# Edits to a helical minibinder against a bacterial alpha-2-macroglobulin MG10 domain protein

The target was a bacterial alpha-2-macroglobulin MG10 domain-containing protein from Bacteroidota, and the sequence used may represent a single domain of it.

Target sequence: MRRQYLNRAGQPIGNTFQQNDLVIVKITLQAPEAAGDIPNVAITDLLPAGLEIENPRIGAIRDITWATDAAQPDYLDLRDDRINLFTTATAAPKSFYYVARAVSKGTFKLGPISADAMYNAEYHSYNGSGVIKVE

The site was a face of β-strands and adjoining loops, with both hydrophobic and charged side chains. The binder was 81 residues long.

Starting binder sequence: NRARREILSLLRYMRRKARRDGSYRDAYRRMRRLARRFLRVERRSGASRRRLRRIHRAMMRVYLEFSELMLEERRRRRRRR

The target's strands supplied Tyr75, Arg82, Asn84, Phe86, Asp116 and Tyr126, among others, and its loops supplied Pro112, Met118, Tyr119 and Ala121. Helix 3 of the starting binder made most of the contacts, while helix 1 met the loop around target Tyr119.

No binder was made or assayed, so all structures and outcomes are computational predictions. Each variant was built from and compared with the best design so far, called the parent.

## L10I

Binder Leu10, in helix 1, lay against target Met118 and Tyr119. The predicted grip of the L10I variant loosened greatly, and the parent was kept. Ile10 retained Tyr119 but lost Met118, suggesting that a side chain branched next to the backbone fitted this loop poorly despite its equal size.

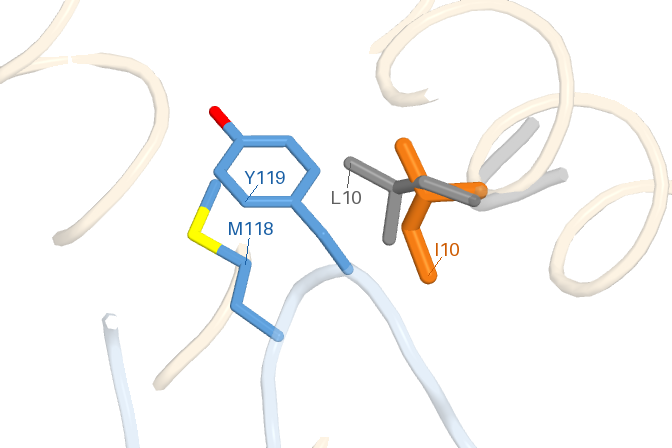
L10I beside target Met118 and Tyr119, with the old side chain in gray, the new one in orange and target residues in blue. The close-ups each come from a single predicted structure, whose polar contacts are dashed; only those that persist from model to model count as bonds in the text.

## M60F+E72D

In binder helix 3, Met60 contacted target Tyr75 and Phe86, whereas Glu72 had no lasting partner. The pair was a probable impairment and was not adopted. Phe60 kept both aromatic neighbors and added target Asn40 and Met118, while Asp72 stayed unengaged. A rigid ring may have fitted less comfortably than flexible methionine despite touching more, although neither edit was examined alone.

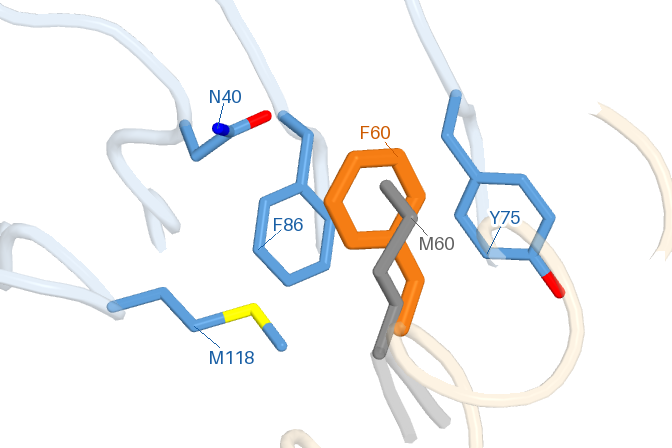
M60F with target Asn40, Tyr75, Phe86 and Met118.

## M70K+E72Q

Binder Met70, in helix 3, only grazed target Asp116 and Tyr126, and Glu72 made no persistent contact. With M70K+E72Q, the binder was predicted to hold the target more firmly, and it became the parent. Lys70 formed a salt bridge with target Asp116, while Gln72 remained free. Binder Tyr63 gained a hydrogen bond to the same aspartate, and binder Glu68 lost one to target Asn84. Placing a positive charge beside the carboxylate was a plausible source of the gain, but removing the charge at position 72 may also have contributed.

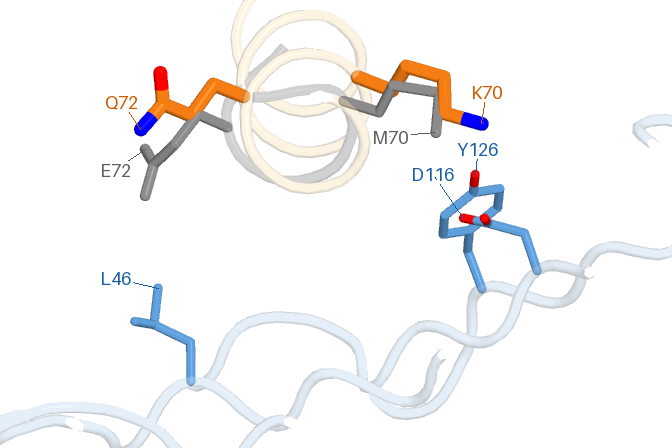
M70K+E72Q with target Leu46, Asp116 and Tyr126.

## M31N

Binder Met31, in helix 2, made glancing contact with target Met118. The modelled grip of the M31N variant loosened, and the edit was dropped. Asn31 had no stable contact with the target. The shorter, polar side chain may have weakened the hydrophobic surroundings of Met118 or the packing between the binder's helices.

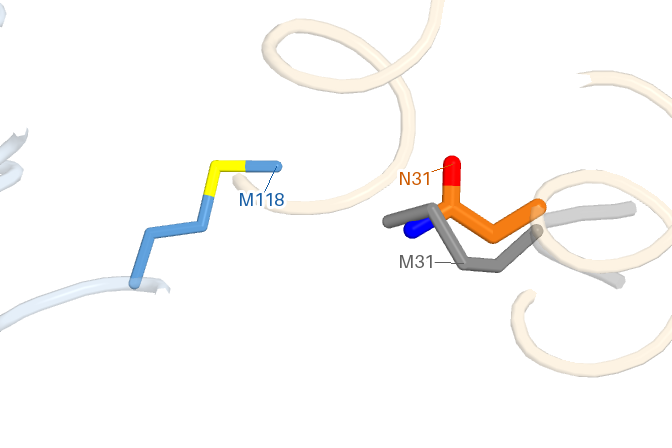
M31N with target Met118.

## H56L

Binder His56, in helix 3, rested against target Tyr119 and formed a hydrogen bond with it. H56L was predicted to be a large impairment and was rejected. Leu56 only brushed the tyrosine, and the hydrogen bond from binder Ser67 to target Asp116 also disappeared. Leucine lacks both the flat ring and the polar nitrogens that probably let histidine anchor this end of the helix.

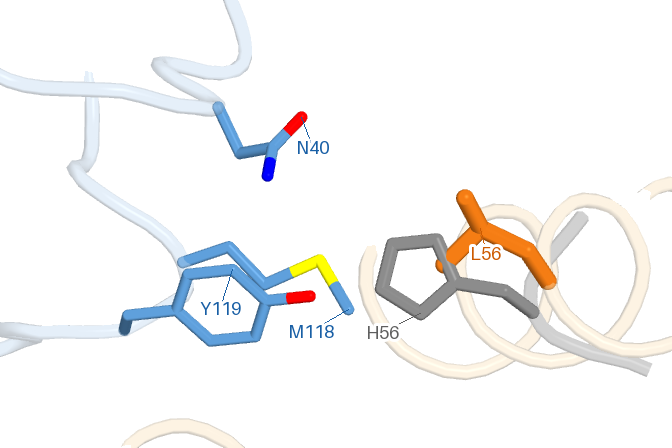
H56L with target Asn40, Met118 and Tyr119.

## R74H

Binder Arg74, late in helix 3, leaned on target Tyr126. With R74H, the binder was computed to hold the target more firmly, and the edit was carried forward. His74 kept the same partner, and neighboring contacts shifted, with binder Leu64 reaching target Tyr75 and binder Glu68 reaching target Leu46. A compact ring may have suited the tyrosine better than a long, flexible, charged chain.

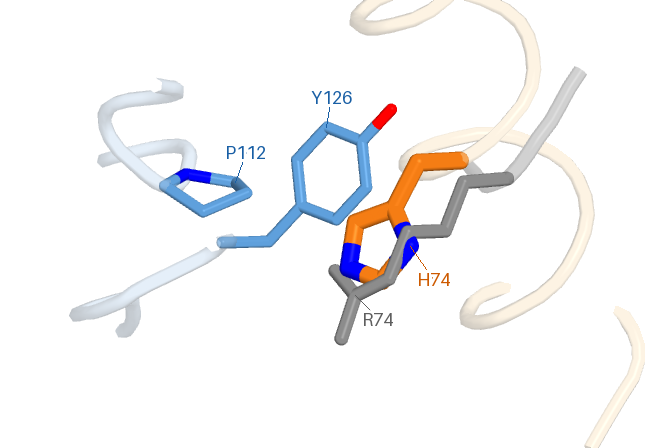
R74H with target Pro112 and Tyr126.

## K70R

Binder Lys70 formed a salt bridge with target Asp116. The predicted grip of the K70R variant loosened, so lysine stayed. Arg70 preserved the bridge and also pressed against the aspartate, while binder Glu68 lost target Leu46. The bulkier guanidinium group may have been harder to accommodate where binder Tyr63 and Ser67 also converged on Asp116.

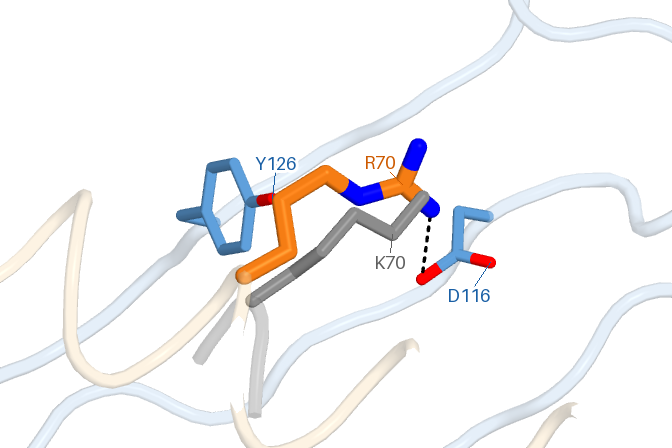
K70R with target Asp116 and Tyr126.

## L10V

Binder Leu10 still spanned target Met118 and Tyr119. L10V was a probable impairment and was not retained. Like isoleucine, valine kept Tyr119 and lost Met118. Both branch at the β-carbon, which supported the inference that leucine's more distant branch was needed to reach the methionine. The contacts did not explain why isoleucine, in an earlier parent, cost more.

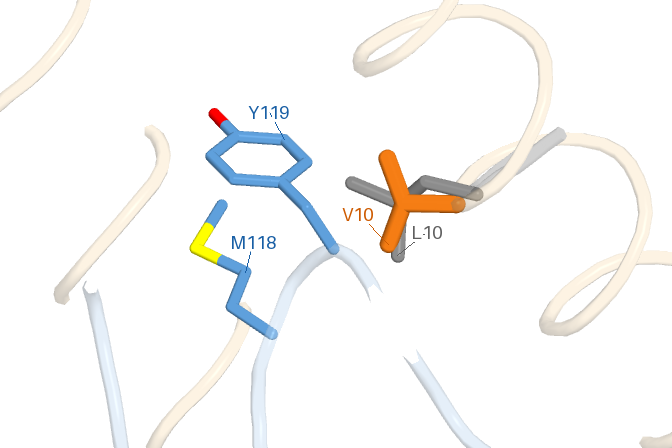
L10V with target Met118 and Tyr119.

## Y63V+R79E

Binder Tyr63, central in helix 3, contacted target Ala42, Phe86, Asp116 and Met118, with a hydrogen bond to Asp116. Binder Arg79, near the C-terminus, lay close to the like charge of target Lys109. With Y63V+R79E, the binder was predicted to hold the target far less firmly, and both edits were discarded. Val63 kept only Phe86 and Met118, while Glu79 formed a salt bridge with Lys109. Losing the tyrosine's ring and hydroxyl probably outweighed a peripheral charge pair, although the effects were not separated.

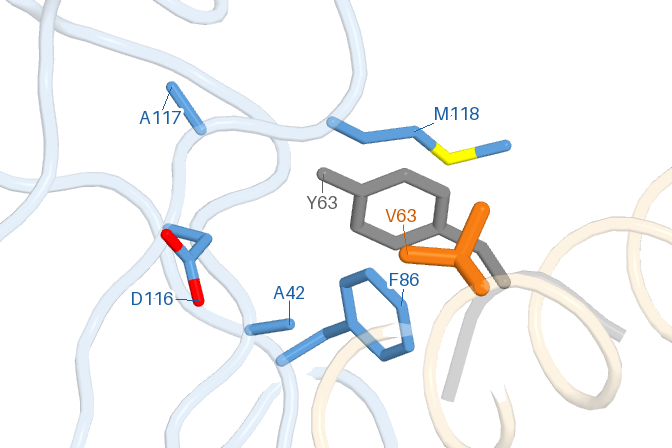
Y63V with target Ala42, Phe86, Asp116, Ala117 and Met118.

## L64V+Q72E

In helix 3, binder Leu64 sat against target Ala42, Tyr75, Asn84 and Phe86, and binder Gln72 skimmed target Leu46. The computed grip of this variant neither tightened nor loosened appreciably, and the parent remained. Val64 retained Asn84 and Phe86, and Glu72 had no regular partner. Binder Glu68 gained a hydrogen bond to target Asn84, while binder Ser67 lost its bond to target Asp116. Gains and losses may have balanced, leaving each edit's own effect unknown.

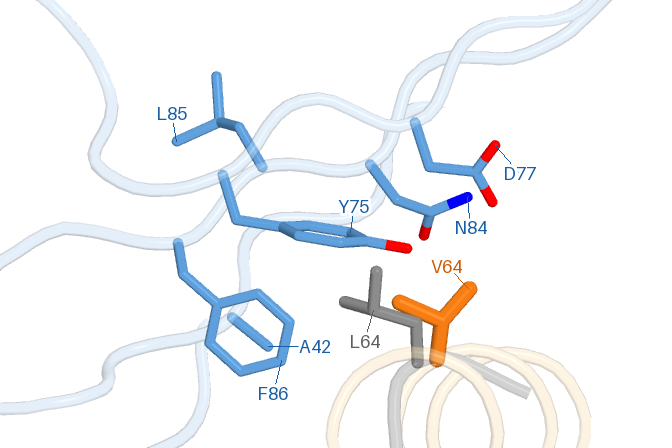
L64V with target residues including Ala42, Tyr75, Asn84 and Phe86.

## L71I

Binder Leu71, in helix 3, occupied a patch formed by target Thr44, Leu46, Pro112, Ser114 and Tyr126. L71I was a probable improvement and became the parent. Ile71 kept all of these partners except Leu46, and some packing elsewhere lapsed, including that of binder Tyr63 against target Phe86. Isoleucine may have matched the shape of the patch better, but the contacts alone did not account for the gain.

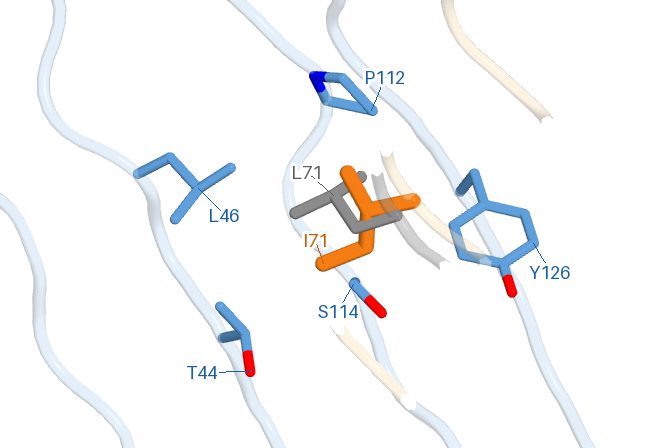
L71I with target Thr44, Leu46, Pro112, Ser114 and Tyr126.

## R75H

Binder Arg75, toward the end of helix 3, lay against target Pro112. With R75H, the binder was expected to hold the target less firmly, so arginine was kept. His75 still touched Pro112, leaving no evident cause in the contacts. The substitution favored at position 74 thus did not transfer to its neighbor.

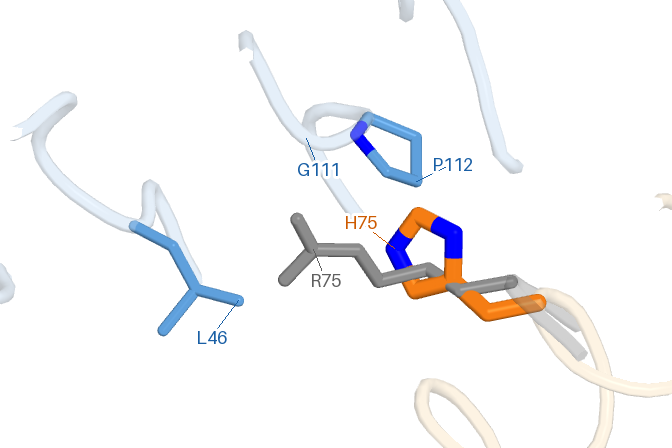
R75H with target Leu46, Gly111 and Pro112.

## R75W

Binder Arg75, resting on target Pro112, was next replaced by tryptophan. The modelled grip of the R75W variant was essentially unchanged, and the edit was not taken up. Trp75 spread across target Lys109, Leu110, Gly111 and Pro112. Its broader footprint may only have compensated for the loss of arginine's charge or flexibility, which the smaller histidine could not do.

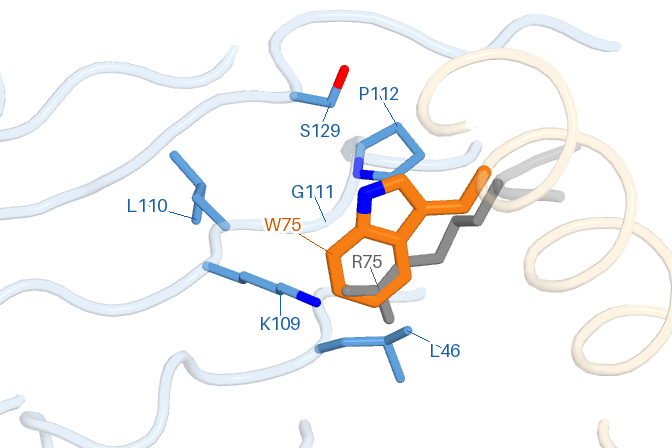
R75W with target residues including Lys109, Leu110, Gly111 and Pro112.

## L64I

In this parent, binder Leu64 touched target Asn84 and Phe86. L64I was a probable impairment, and leucine remained. Ile64 added target Tyr75, while binder Ser67 lost its hydrogen bond to target Asp116. That bond had also been lost in the neutral L64V+Q72E variant, so neither its loss nor β-branching clearly explained the result.

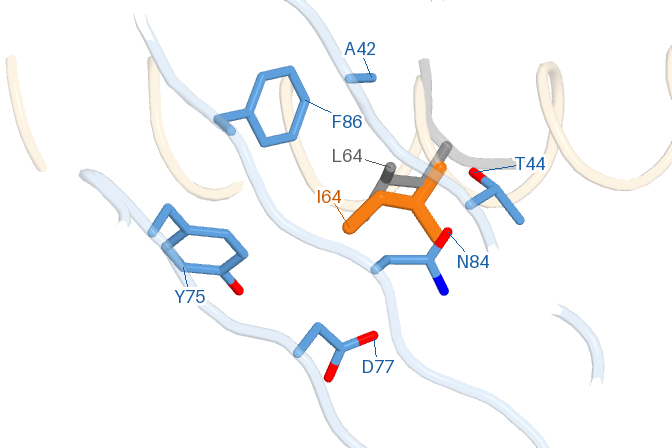
L64I with target residues including Tyr75, Asn84 and Phe86.

## E6K

Binder Glu6, in helix 1, flanked target Tyr119. With E6K, the binder was predicted to hold the target about as firmly, and the parent was unchanged. Lys6 made the same contact, which suggested that the aliphatic stem mattered more here than the sign of the charge.

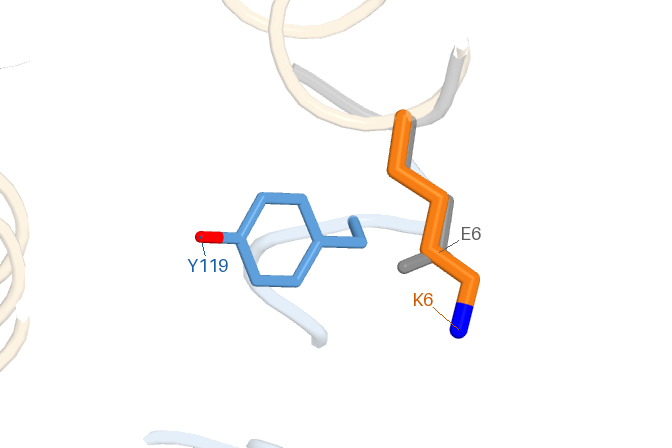
E6K with target Tyr119.

## R61K

Binder Arg61, in helix 3, made marginal contact with target Tyr75. The predicted grip of the R61K variant neither tightened nor loosened, and arginine stayed. Lys61 settled more fully against the tyrosine, but this apparently peripheral position seemed to accept either long, basic side chain.

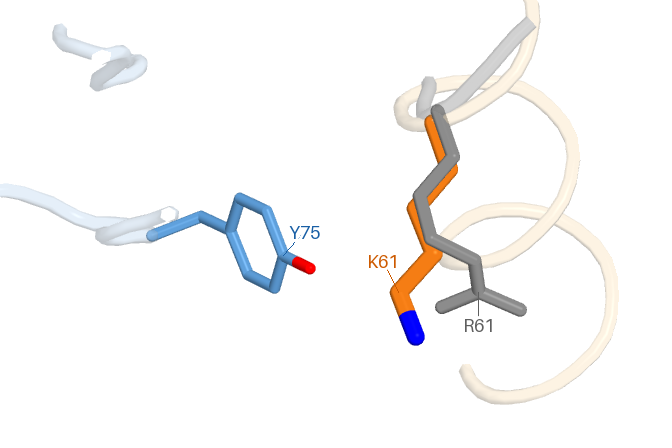
R61K with target Tyr75.

## Y63H+H74R

Binder Tyr63 contacted target Ala42, Asp116 and Met118 and was hydrogen-bonded to Asp116, while binder His74 lay against target Tyr126. The pair was a probable impairment and was not adopted. His63 exchanged Ala42 for target Phe86 and bonded to the backbone of Asp116, and Arg74 kept Tyr126. Histidine may have been too short to replace tyrosine, but H74R also undid an earlier gain, so the loss could not be assigned to either edit.

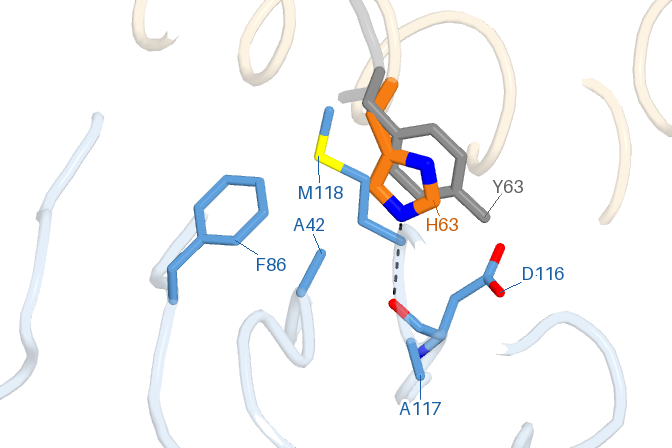
Y63H with target Ala42, Phe86, Asp116, Ala117 and Met118.

## M70K+L71I+E72Q+R74H

The best design overall was the L71I variant, which also carried M70K, E72Q and R74H. It was predicted to bind far better than the starting design, and its interface was modelled with confidence.

Final binder sequence: NRARREILSLLRYMRRKARRDGSYRDAYRRMRRLARRFLRVERRSGASRRRLRRIHRAMMRVYLEFSELKIQEHRRRRRRR

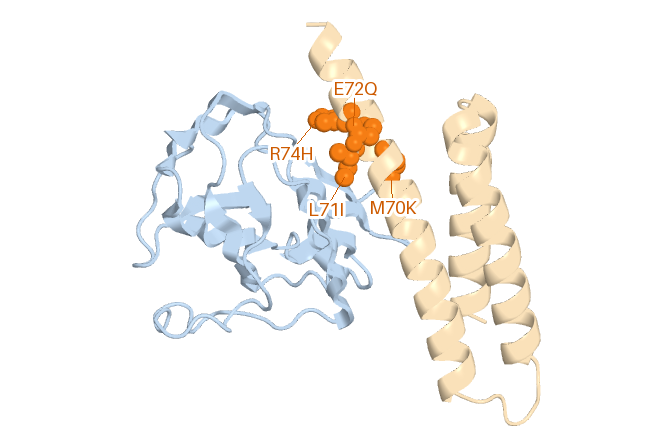
The final complex, with the target in pale blue, the binder in pale orange and side chains that differ from the start as orange spheres.

## What the predictions favored

At the target's Met118 and Tyr119 loop, the predictions favored leucine at binder position 10 and a hydrogen-bonding histidine at 56, with methionine preferred to asparagine at 31. Around target Asp116, they favored hydrogen bonds from binder Tyr63 and Ser67 and a salt bridge from position 70, where lysine surpassed arginine. Binder Met60 and Leu64 supplied hydrophobic cover for target Phe86, and binder Glu68 paired with target Arg82, although positions 67 and 68 were never varied. Near target Pro112 and Tyr126, the preferred binder residues were isoleucine at 71, histidine at 74 and arginine or tryptophan at 75. Positions 6 and 61 tolerated lysine.

The predictions argued against β-branched residues at binder position 10, leucine at 56, isoleucine at 64 and histidine at 75. Phenylalanine at 60 and smaller residues at 63 also appeared unfavorable, though only in paired edits. Additional contacts were an unreliable guide to predicted binding, which seemed to depend more on side-chain shape and well-placed polar groups.